# Mutating a minibinder against Bacillus 3-oxoacyl-ACP synthase

Target, Bacillus 3-oxoacyl-ACP synthase (possibly one domain of it): MIQEQTKIPRPILTQDAKERIENKLLISYLGEEEVLLTYYKDGYLYKNYITVADINPLNKTITCTDVVFHNQRMFKFGDVVEVE

Starting minibinder: NKYDRLEKEFEKAAKFVKFSPESKKGYKIFLEALKNPSISSKTFRKNSKALASLYYAVKKSKKYSKLGSSLLKFLKKNASKSDMKAFIRLLFQ

The predicted pose of the binder on its target:
């Protein structure tokens, strides 16, 4: 029997969770603080340590610098599930 | 002044991008802040919609969209964190 990682539906966030995530992303952006970003993509949750380098309210994205690899990645604000 | 280059870039953007009256108001406030790099909480809060209008005007222009990030960087360095937090939330409306 082959066991595979099962896809999950997109998590539904409470308004309180959305506000906490927004606050933590803003703190990272304003204070250049590292955070653990959890995001949803294609049925799975992923985690990366990042700092928020830029925001784009027009496109509703954030640009992050990966703490380990130092590359920049862009995330849709709506794909962020948790910030620690 | 260390913001002379940024001021010149915004002058180029102002000639290319046709600013609305609200964006022109934001542009005037921003230029004054660049000359003595600071912005008081009173001025920032009173003019945050005008500054947001300026942000979107340059951000929508593909040629000058990086100036939107430069505007945010200036405000991040020169305004209080609480005012900047409120401003970013205004941008997301």
């Amino acid at each position: 029997m082959i066991q595979e990682q099962t896809k999950i539906p997109r998590p539904i966030l409470t308004q309180d969770a959305k506000e906490r995530i927004e606050n933590k992303l803003l703190i990272s952006y304003l204070g250049e603080e590292e955070v653990l970003l959890t995001y949803y993509k294609d049925g799975y949750l992923y985690k990366n340590y990042i700092t928020v380098a830029d925001i784009n309210p027009l496109n509703k994205t954030i640009t992050c610098t990966d703490v380990v690899f130092h590359n920049q990645r862009m995330f849709k604000f709506g794909d962020v599930v948790e910030v620690e | 002044n260390k913001y002379d280059r940024l001021e010149k870039e915004f002058e180029k953007a102002a000639k290319f991008v046709k600013f609305s009256p609200e964006s022109k108001k934001g542009y005037k406030i921003f230029l004054e802040a660049l000359k003595n790099p600071s912005i008081s909480s009173k001025t920032f809060r009173k003019n945050s919609k005008a500054l947001a209008s300026l942000y979107y005007a340059v951000k929508k222009s593909k040629k000058y969209s990086k100036l939107g990030s430069s505007l945010l960087k200036f405000l991040k360095k020169n305004a209080s964190k609480s005012d900047m937090k409120a401003f970013i939330r205004l941008l997301f409306q």

All structures and binding outcomes here are computed predictions, with no experimental support.

## Trial 1: L91→P

Problem: Binder L91, in helix 5, packs against P57 in a target loop. Is L91→P predicted to out-bind the starting design?

Solution: No, it falls far short, with no reliable binding pose. Proline lacks a backbone NH and probably distorts the helix. The starting sequence remains the working design.

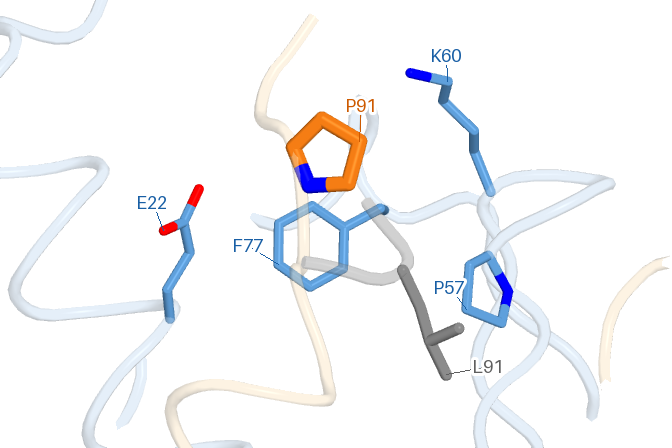
L91→P overlaid on the earlier pose near target P57 and F77, with the old side chain gray, the new one orange and target residues blue. Throughout, dashed lines are the polar contacts of just the one model drawn; the description keeps to bonds found in a majority of the models.

## Trial 2: K60→L, L91→Y

Problem: Binder K60, in helix 3, touches target L58, and binder L91 touches target P57. Would K60→L with L91→Y hurt predicted binding?

Solution: Yes, severely, and no convincing complex forms. Tyrosine may be too bulky beside P57, though either mutation could be responsible.

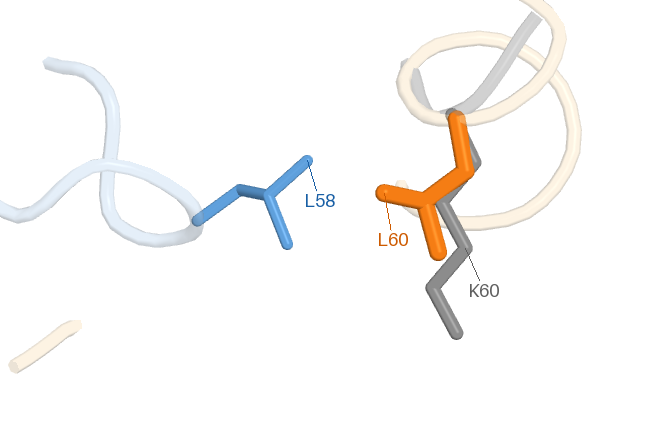
K60→L overlaid on the earlier pose near target L58.

## Trial 3: Y55→R, K76→A

Problem: Binder Y55, in helix 3, rests on target P57. Binder K76, in helix 4, packs against target Y29 and L30, hydrogen-bonds to Y29's backbone and forms a salt bridge with E32. True or false: Y55→R with K76→A is predicted to outperform the working design.

Solution: False, it does far worse, and its placement is uncertain. Alanine offers neither lysine's reach nor its charge, and the aromatic ring against P57 is gone too.

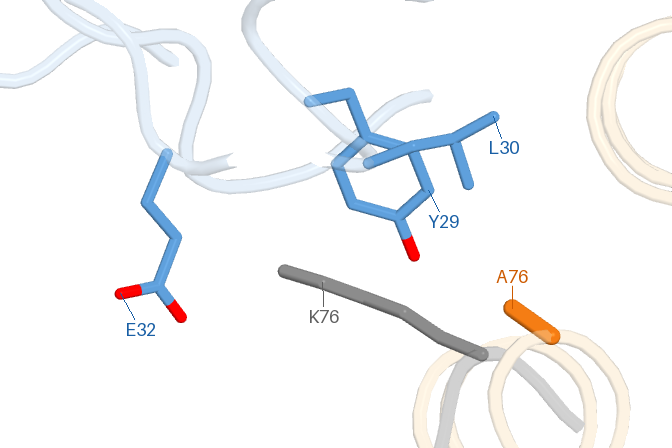
K76→A overlaid on the earlier pose near target Y29, L30 and E32.

## Trial 4: Y55→A, K76→H

Problem: Binder Y55 covers target P57, while binder K76 engages target Y29, L30 and E32. Can Y55→A with K76→H beat the working design in the prediction?

Solution: No, it falls well behind, without a dependable pose. Histidine is shorter than lysine and mostly uncharged, and alanine probably leaves P57 less covered.

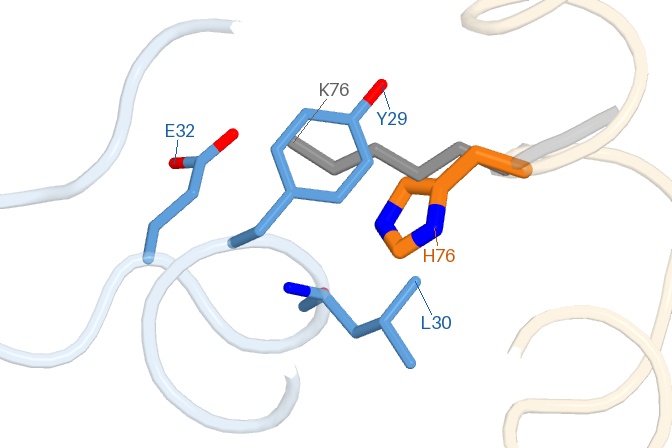
K76→H overlaid on the earlier pose near target Y29, L30 and E32.

## Trial 5: Y55→E, K76→G, I88→M

Problem: Binder I88, in helix 5, packs against target L26, Y29 and I55. Binder Y55 and K76 meet the target at P57 and around Y29, respectively. Do Y55→E, K76→G and I88→M together harm modelled binding?

Solution: Yes, greatly, and no trustworthy pose emerges. Glycine removes a side chain and can loosen a helix, while glutamate puts charge beside nonpolar P57. Methionine's own effect cannot be separated out.

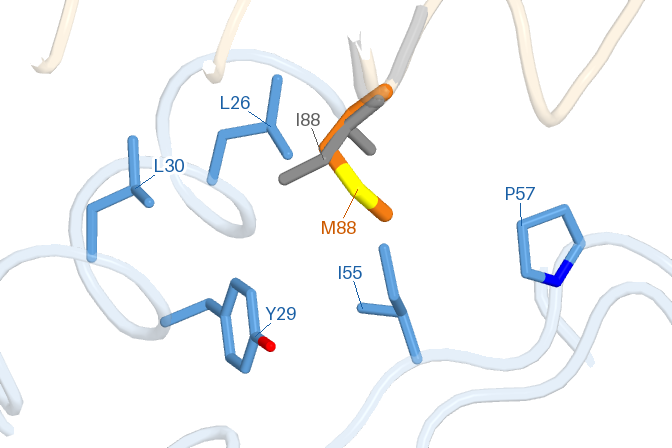
I88→M overlaid on the earlier pose near target L26, Y29 and I55.

## Trial 6: L72→N, K76→L

Problem: In binder helix 4, L72 touches I55 on a target strand, and K76 reaches target Y29, L30 and E32. True or false: L72→N with K76→L should give better predicted binding.

Solution: False, it is much worse, with no settled pose. Leucine cannot replace lysine's polar bonds, and asparagine likely suits I55 poorly.

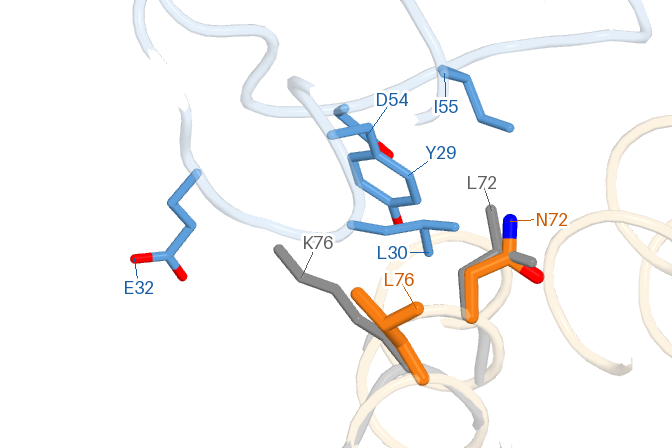
K76→L and L72→N overlaid on the earlier pose near target Y29, E32 and I55.

## Trial 7: K85→M

Problem: Binder K85, in helix 5, hydrogen-bonds to N23 and leans on L26, both in a target helix. Is K85→M expected to out-bind the working design?

Solution: Yes, and it becomes the working design. M85 gives up the hydrogen bond but packs against target L26 and L30. Binder I88 also gains contact with target L30, and binder K59 with target N56. An uncharged, flexible chain probably suits these leucines better than lysine does.

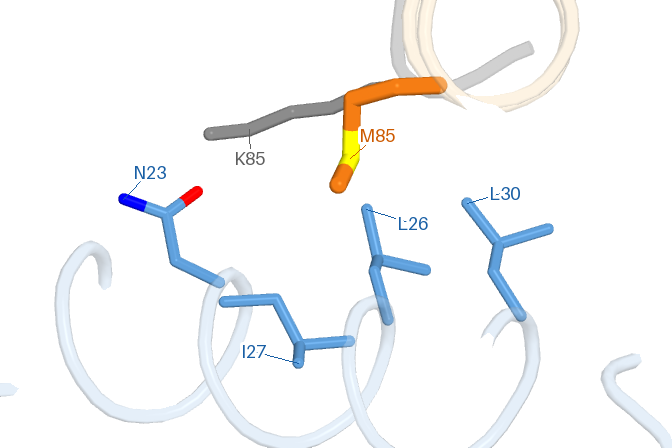
K85→M near target N23, L26, I27 and L30.

## Trial 8: S69→P, L72→A

Problem: In binder helix 4, S69 hydrogen-bonds to target D54, and L72 packs against target I55. Does predicted binding suffer with S69→P and L72→A?

Solution: Yes, heavily, and the binder cannot be placed reliably. Proline lacks serine's hydroxyl and may strain the helix, while alanine is probably too short to reach I55.

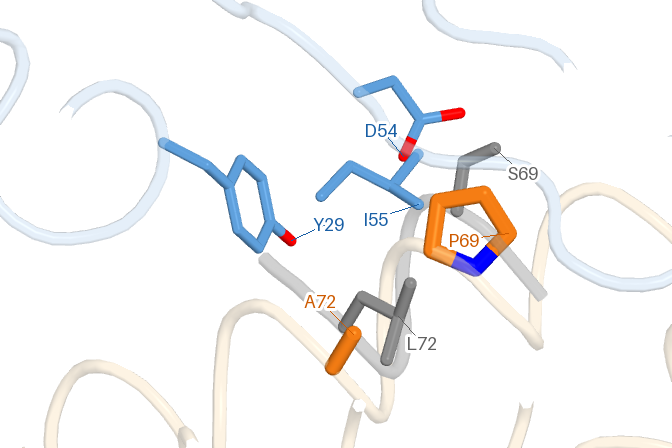
L72→A and S69→P near target D54 and I55.

## Trial 9: L72→Q, L91→M

Problem: Binder L72 and L91 lie against target I55 and P57, respectively. True or false: L72→Q with L91→M would outperform the working design in the prediction.

Solution: False, it underperforms. Q72 hydrogen-bonds to target Y29 and the backbone of I55, M91 still touches P57, and binder F92 gains contact with I55. However, binder S69, K59 and I88 lose their contacts with target D54, N56 and L30, respectively. The new bonds apparently do not repay those losses and the cost of burying a polar group.

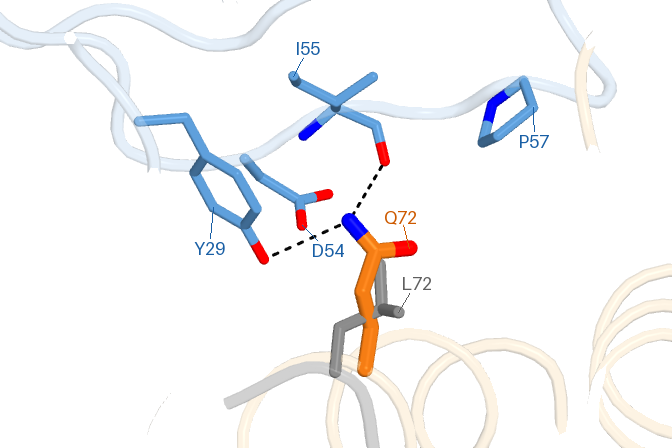
L72→Q near target Y29, D54 and I55.

## Trial 10: Y56→M, L72→Y, K81→I

Problem: Binder Y56, in helix 3, packs against target L58. Binder L72 meets target I55, and binder K81, in helix 5, grazes target L30 and G31. Can Y56→M, L72→Y and K81→I improve predicted binding?

Solution: No, the variant falls far short and has no credible pose. Tyrosine may crowd position 72, or L58 may lose useful aromatic cover.

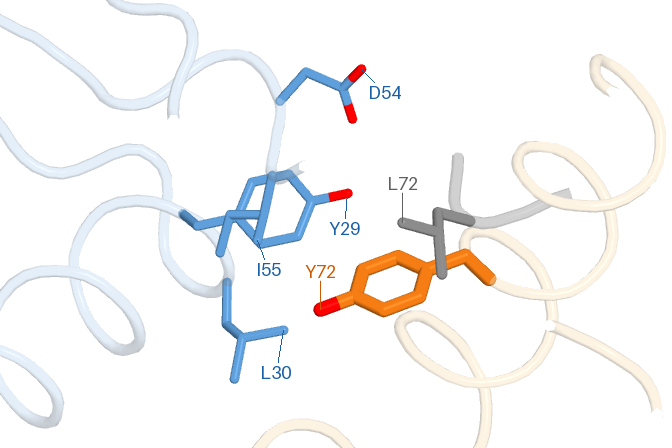
L72→Y near target Y29, D54 and I55.

## Trial 11: R89→K, F92→M

Problem: In binder helix 5, R89 hydrogen-bonds to target N23, and F92 packs against target P57 and F77. Would R89→K with F92→M hurt modelled binding?

Solution: No, the pair helps and joins M85 in the working design. K89 keeps the N23 bond and adds packing on target L26. M92 retains P57 and F77 and also reaches target E22. Binder K59, L72 and I88 lose contact with target N56, I55 and L30, respectively. The slimmer side chains may seat helix 5 better, though neither mutation can take sole credit.

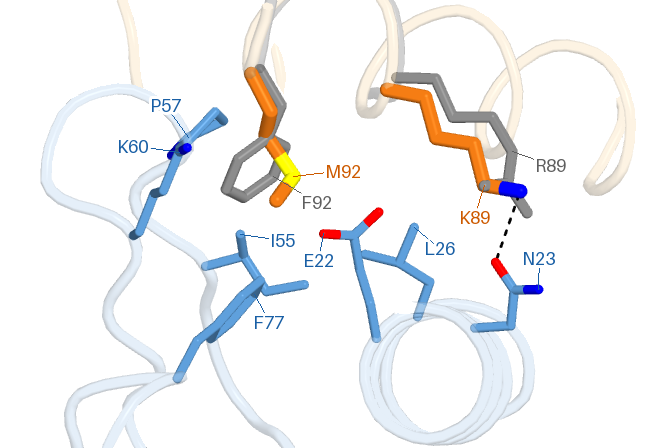
F92→M and R89→K near target E22, N23, L26, P57 and F77.

## Trial 12: Y55→W, K89→S, M92→V

Problem: Binder Y55 touches target P57, K89 meets target N23 and L26, and M92 spans target E22, P57 and F77. True or false: Y55→W, K89→S and M92→V together are predicted to bind better.

Solution: False, they do far worse, leaving the pose unresolved. Serine and valine probably lack the necessary reach, and tryptophan may be too large beside P57.

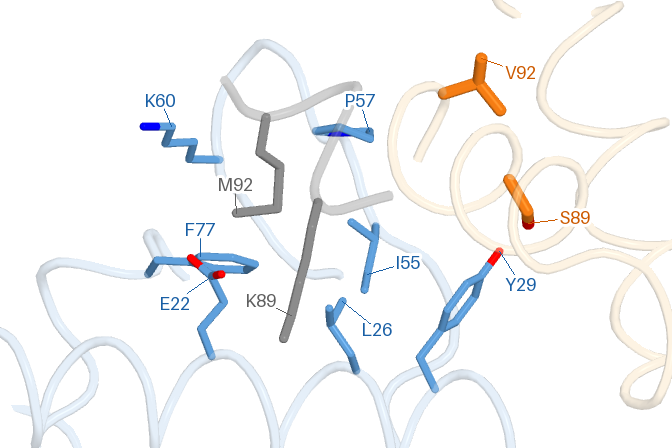
M92→V and K89→S overlaid on the earlier pose near target E22, L26, P57 and F77.

## Trial 13: K73→R

Problem: Binder K73, in helix 4, has no persistent contact with the target. Is K73→R predicted to out-bind the working design?

Solution: No, they roughly tie, so K73 stays. Arginine finds no lasting partner either, which likely explains why this charge-preserving mutation matters so little.

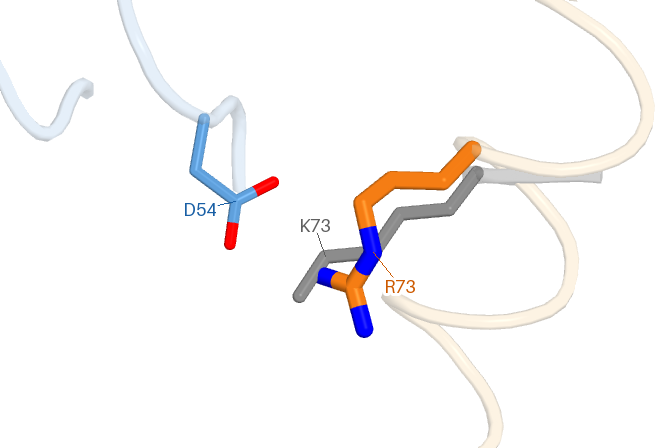
K73→R near target D54.

## Trial 14: Y55→W, M84→Q, L91→R

Problem: Binder Y55 and L91 both touch target P57, and binder M84, in helix 5, packs against target L30. Do Y55→W, M84→Q and L91→R weaken predicted binding?

Solution: Yes, sharply, and no dependable complex results. Glutamine and arginine bring polar groups to nonpolar contacts, a plausible cost. Tryptophan's share remains unknown.

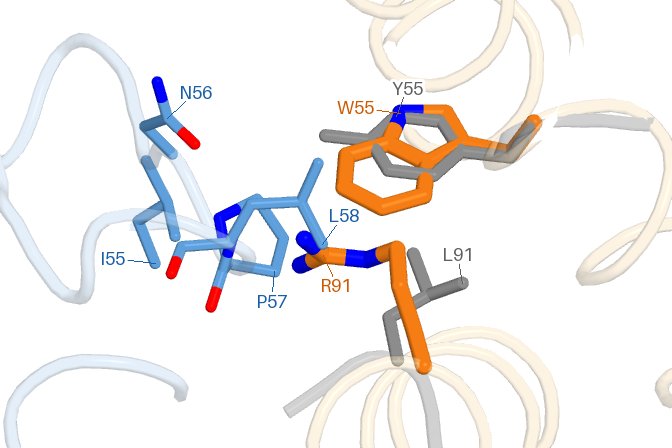
Y55→W and L91→R overlaid on the earlier pose near target P57 and L58.

## Trial 15: K89→R, M92→Y

Problem: Binder K89 engages target N23 and L26, while binder M92 touches target E22, P57 and F77. True or false: K89→R with M92→Y is expected to outperform the working design.

Solution: False, it does far worse. R89 keeps the N23 bond but loses L26, and Y92 retains only P57. Binder L72 and I88 gain packing on target I55, evidently too little to compensate. Since earlier designs tolerated R89, suspicion falls on tyrosine, whose hydroxyl-bearing ring may not fit beside F77.

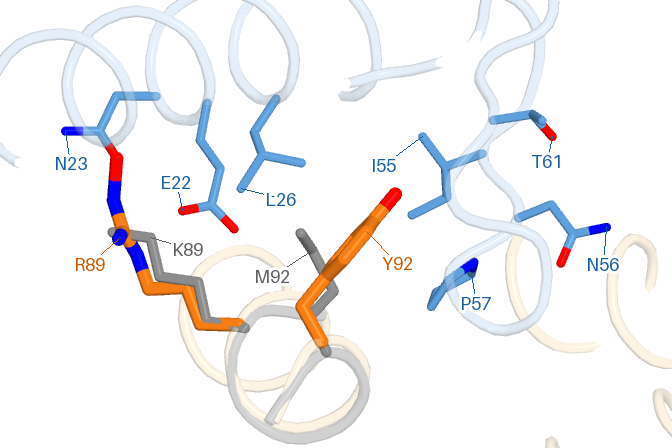
M92→Y and K89→R near target E22, N23, L26 and P57.

## Trial 16: K60→T, K73→R, K76→R

Problem: Binder K60 and K73 have no stable target contacts in the working design. Binder K76 bonds to target Y29's backbone, packs against Y29 and L30, and pairs with E32. Can K60→T, K73→R and K76→R together improve predicted binding?

Solution: Yes, and all are kept. R76 preserves the backbone bond and the packing, though it now packs against E32 without a salt bridge. T60 brushes target L58, and R73 grazes target Y29 and D54. Binder I88 gains target P57, while binder K81 loses target L30. Arginine's broad, flat tip may suit position 76. K73→R alone was neutral, but the individual contributions here remain uncertain.

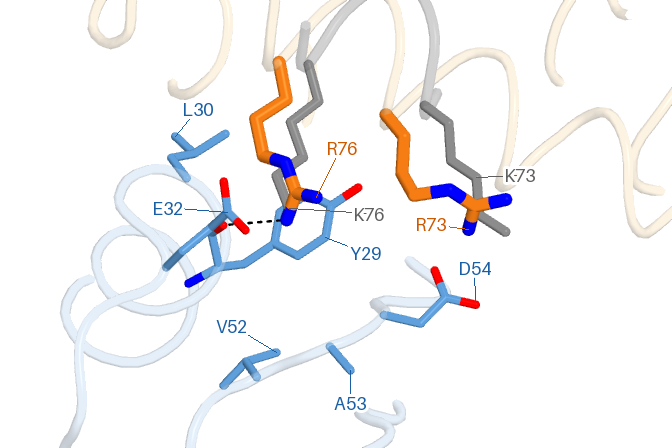
K76→R and K73→R near target Y29, L30, E32 and D54.

## What this target wants from a binder

The best design overall carries K60→T, K73→R, K76→R, K85→M, R89→K and F92→M. It is predicted to bind far better than the starting design, with a confidently modelled interface.

Final minibinder: NKYDRLEKEFEKAAKFVKFSPESKKGYKIFLEALKNPSISSKTFRKNSKALASLYYAVKTSKKYSKLGSSLLRFLRKNASKSDMMAFIKLLMQ

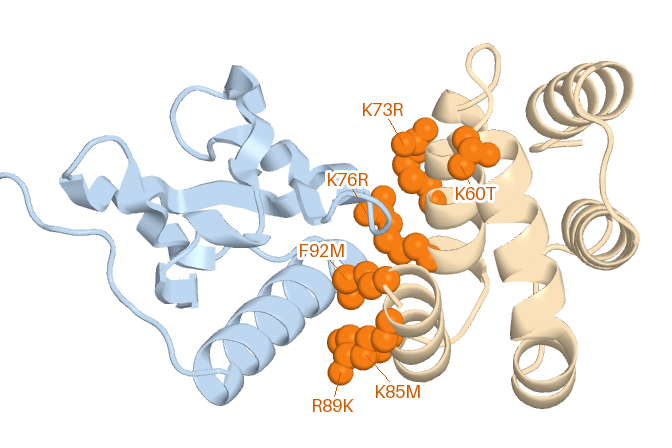
The whole final complex, with the target pale blue, the binder pale orange and side chains that differ from the start shown as orange spheres.

The predictions favor nonpolar cover for two target patches. Binder M84, M85 and I88 cover the helical face formed by target L26, I27, Y29 and L30, where methionine at 85 is the only gain traced to a single mutation. Binder Y55, L72, I88, L91 and M92 surround target P57, with M92 also reaching F77. Binder Y55, Y56 and K59 pack against target L58.

Around these patches, the predictions favor well-placed hydrogen-bond donors: binder S69 for target D54, lysine at 89 for target N23, and a long, positive side chain at 76 for target Y29's backbone, close to E32.

They disfavor proline in the contact helices, short or uncharged residues at 76, polar or bulky replacements at 72 and 91, and valine or tyrosine at 92. Every variant that replaces binder Y55 also fares badly. Most of these cautions come from combined mutations, so they are weaker evidence about any one position.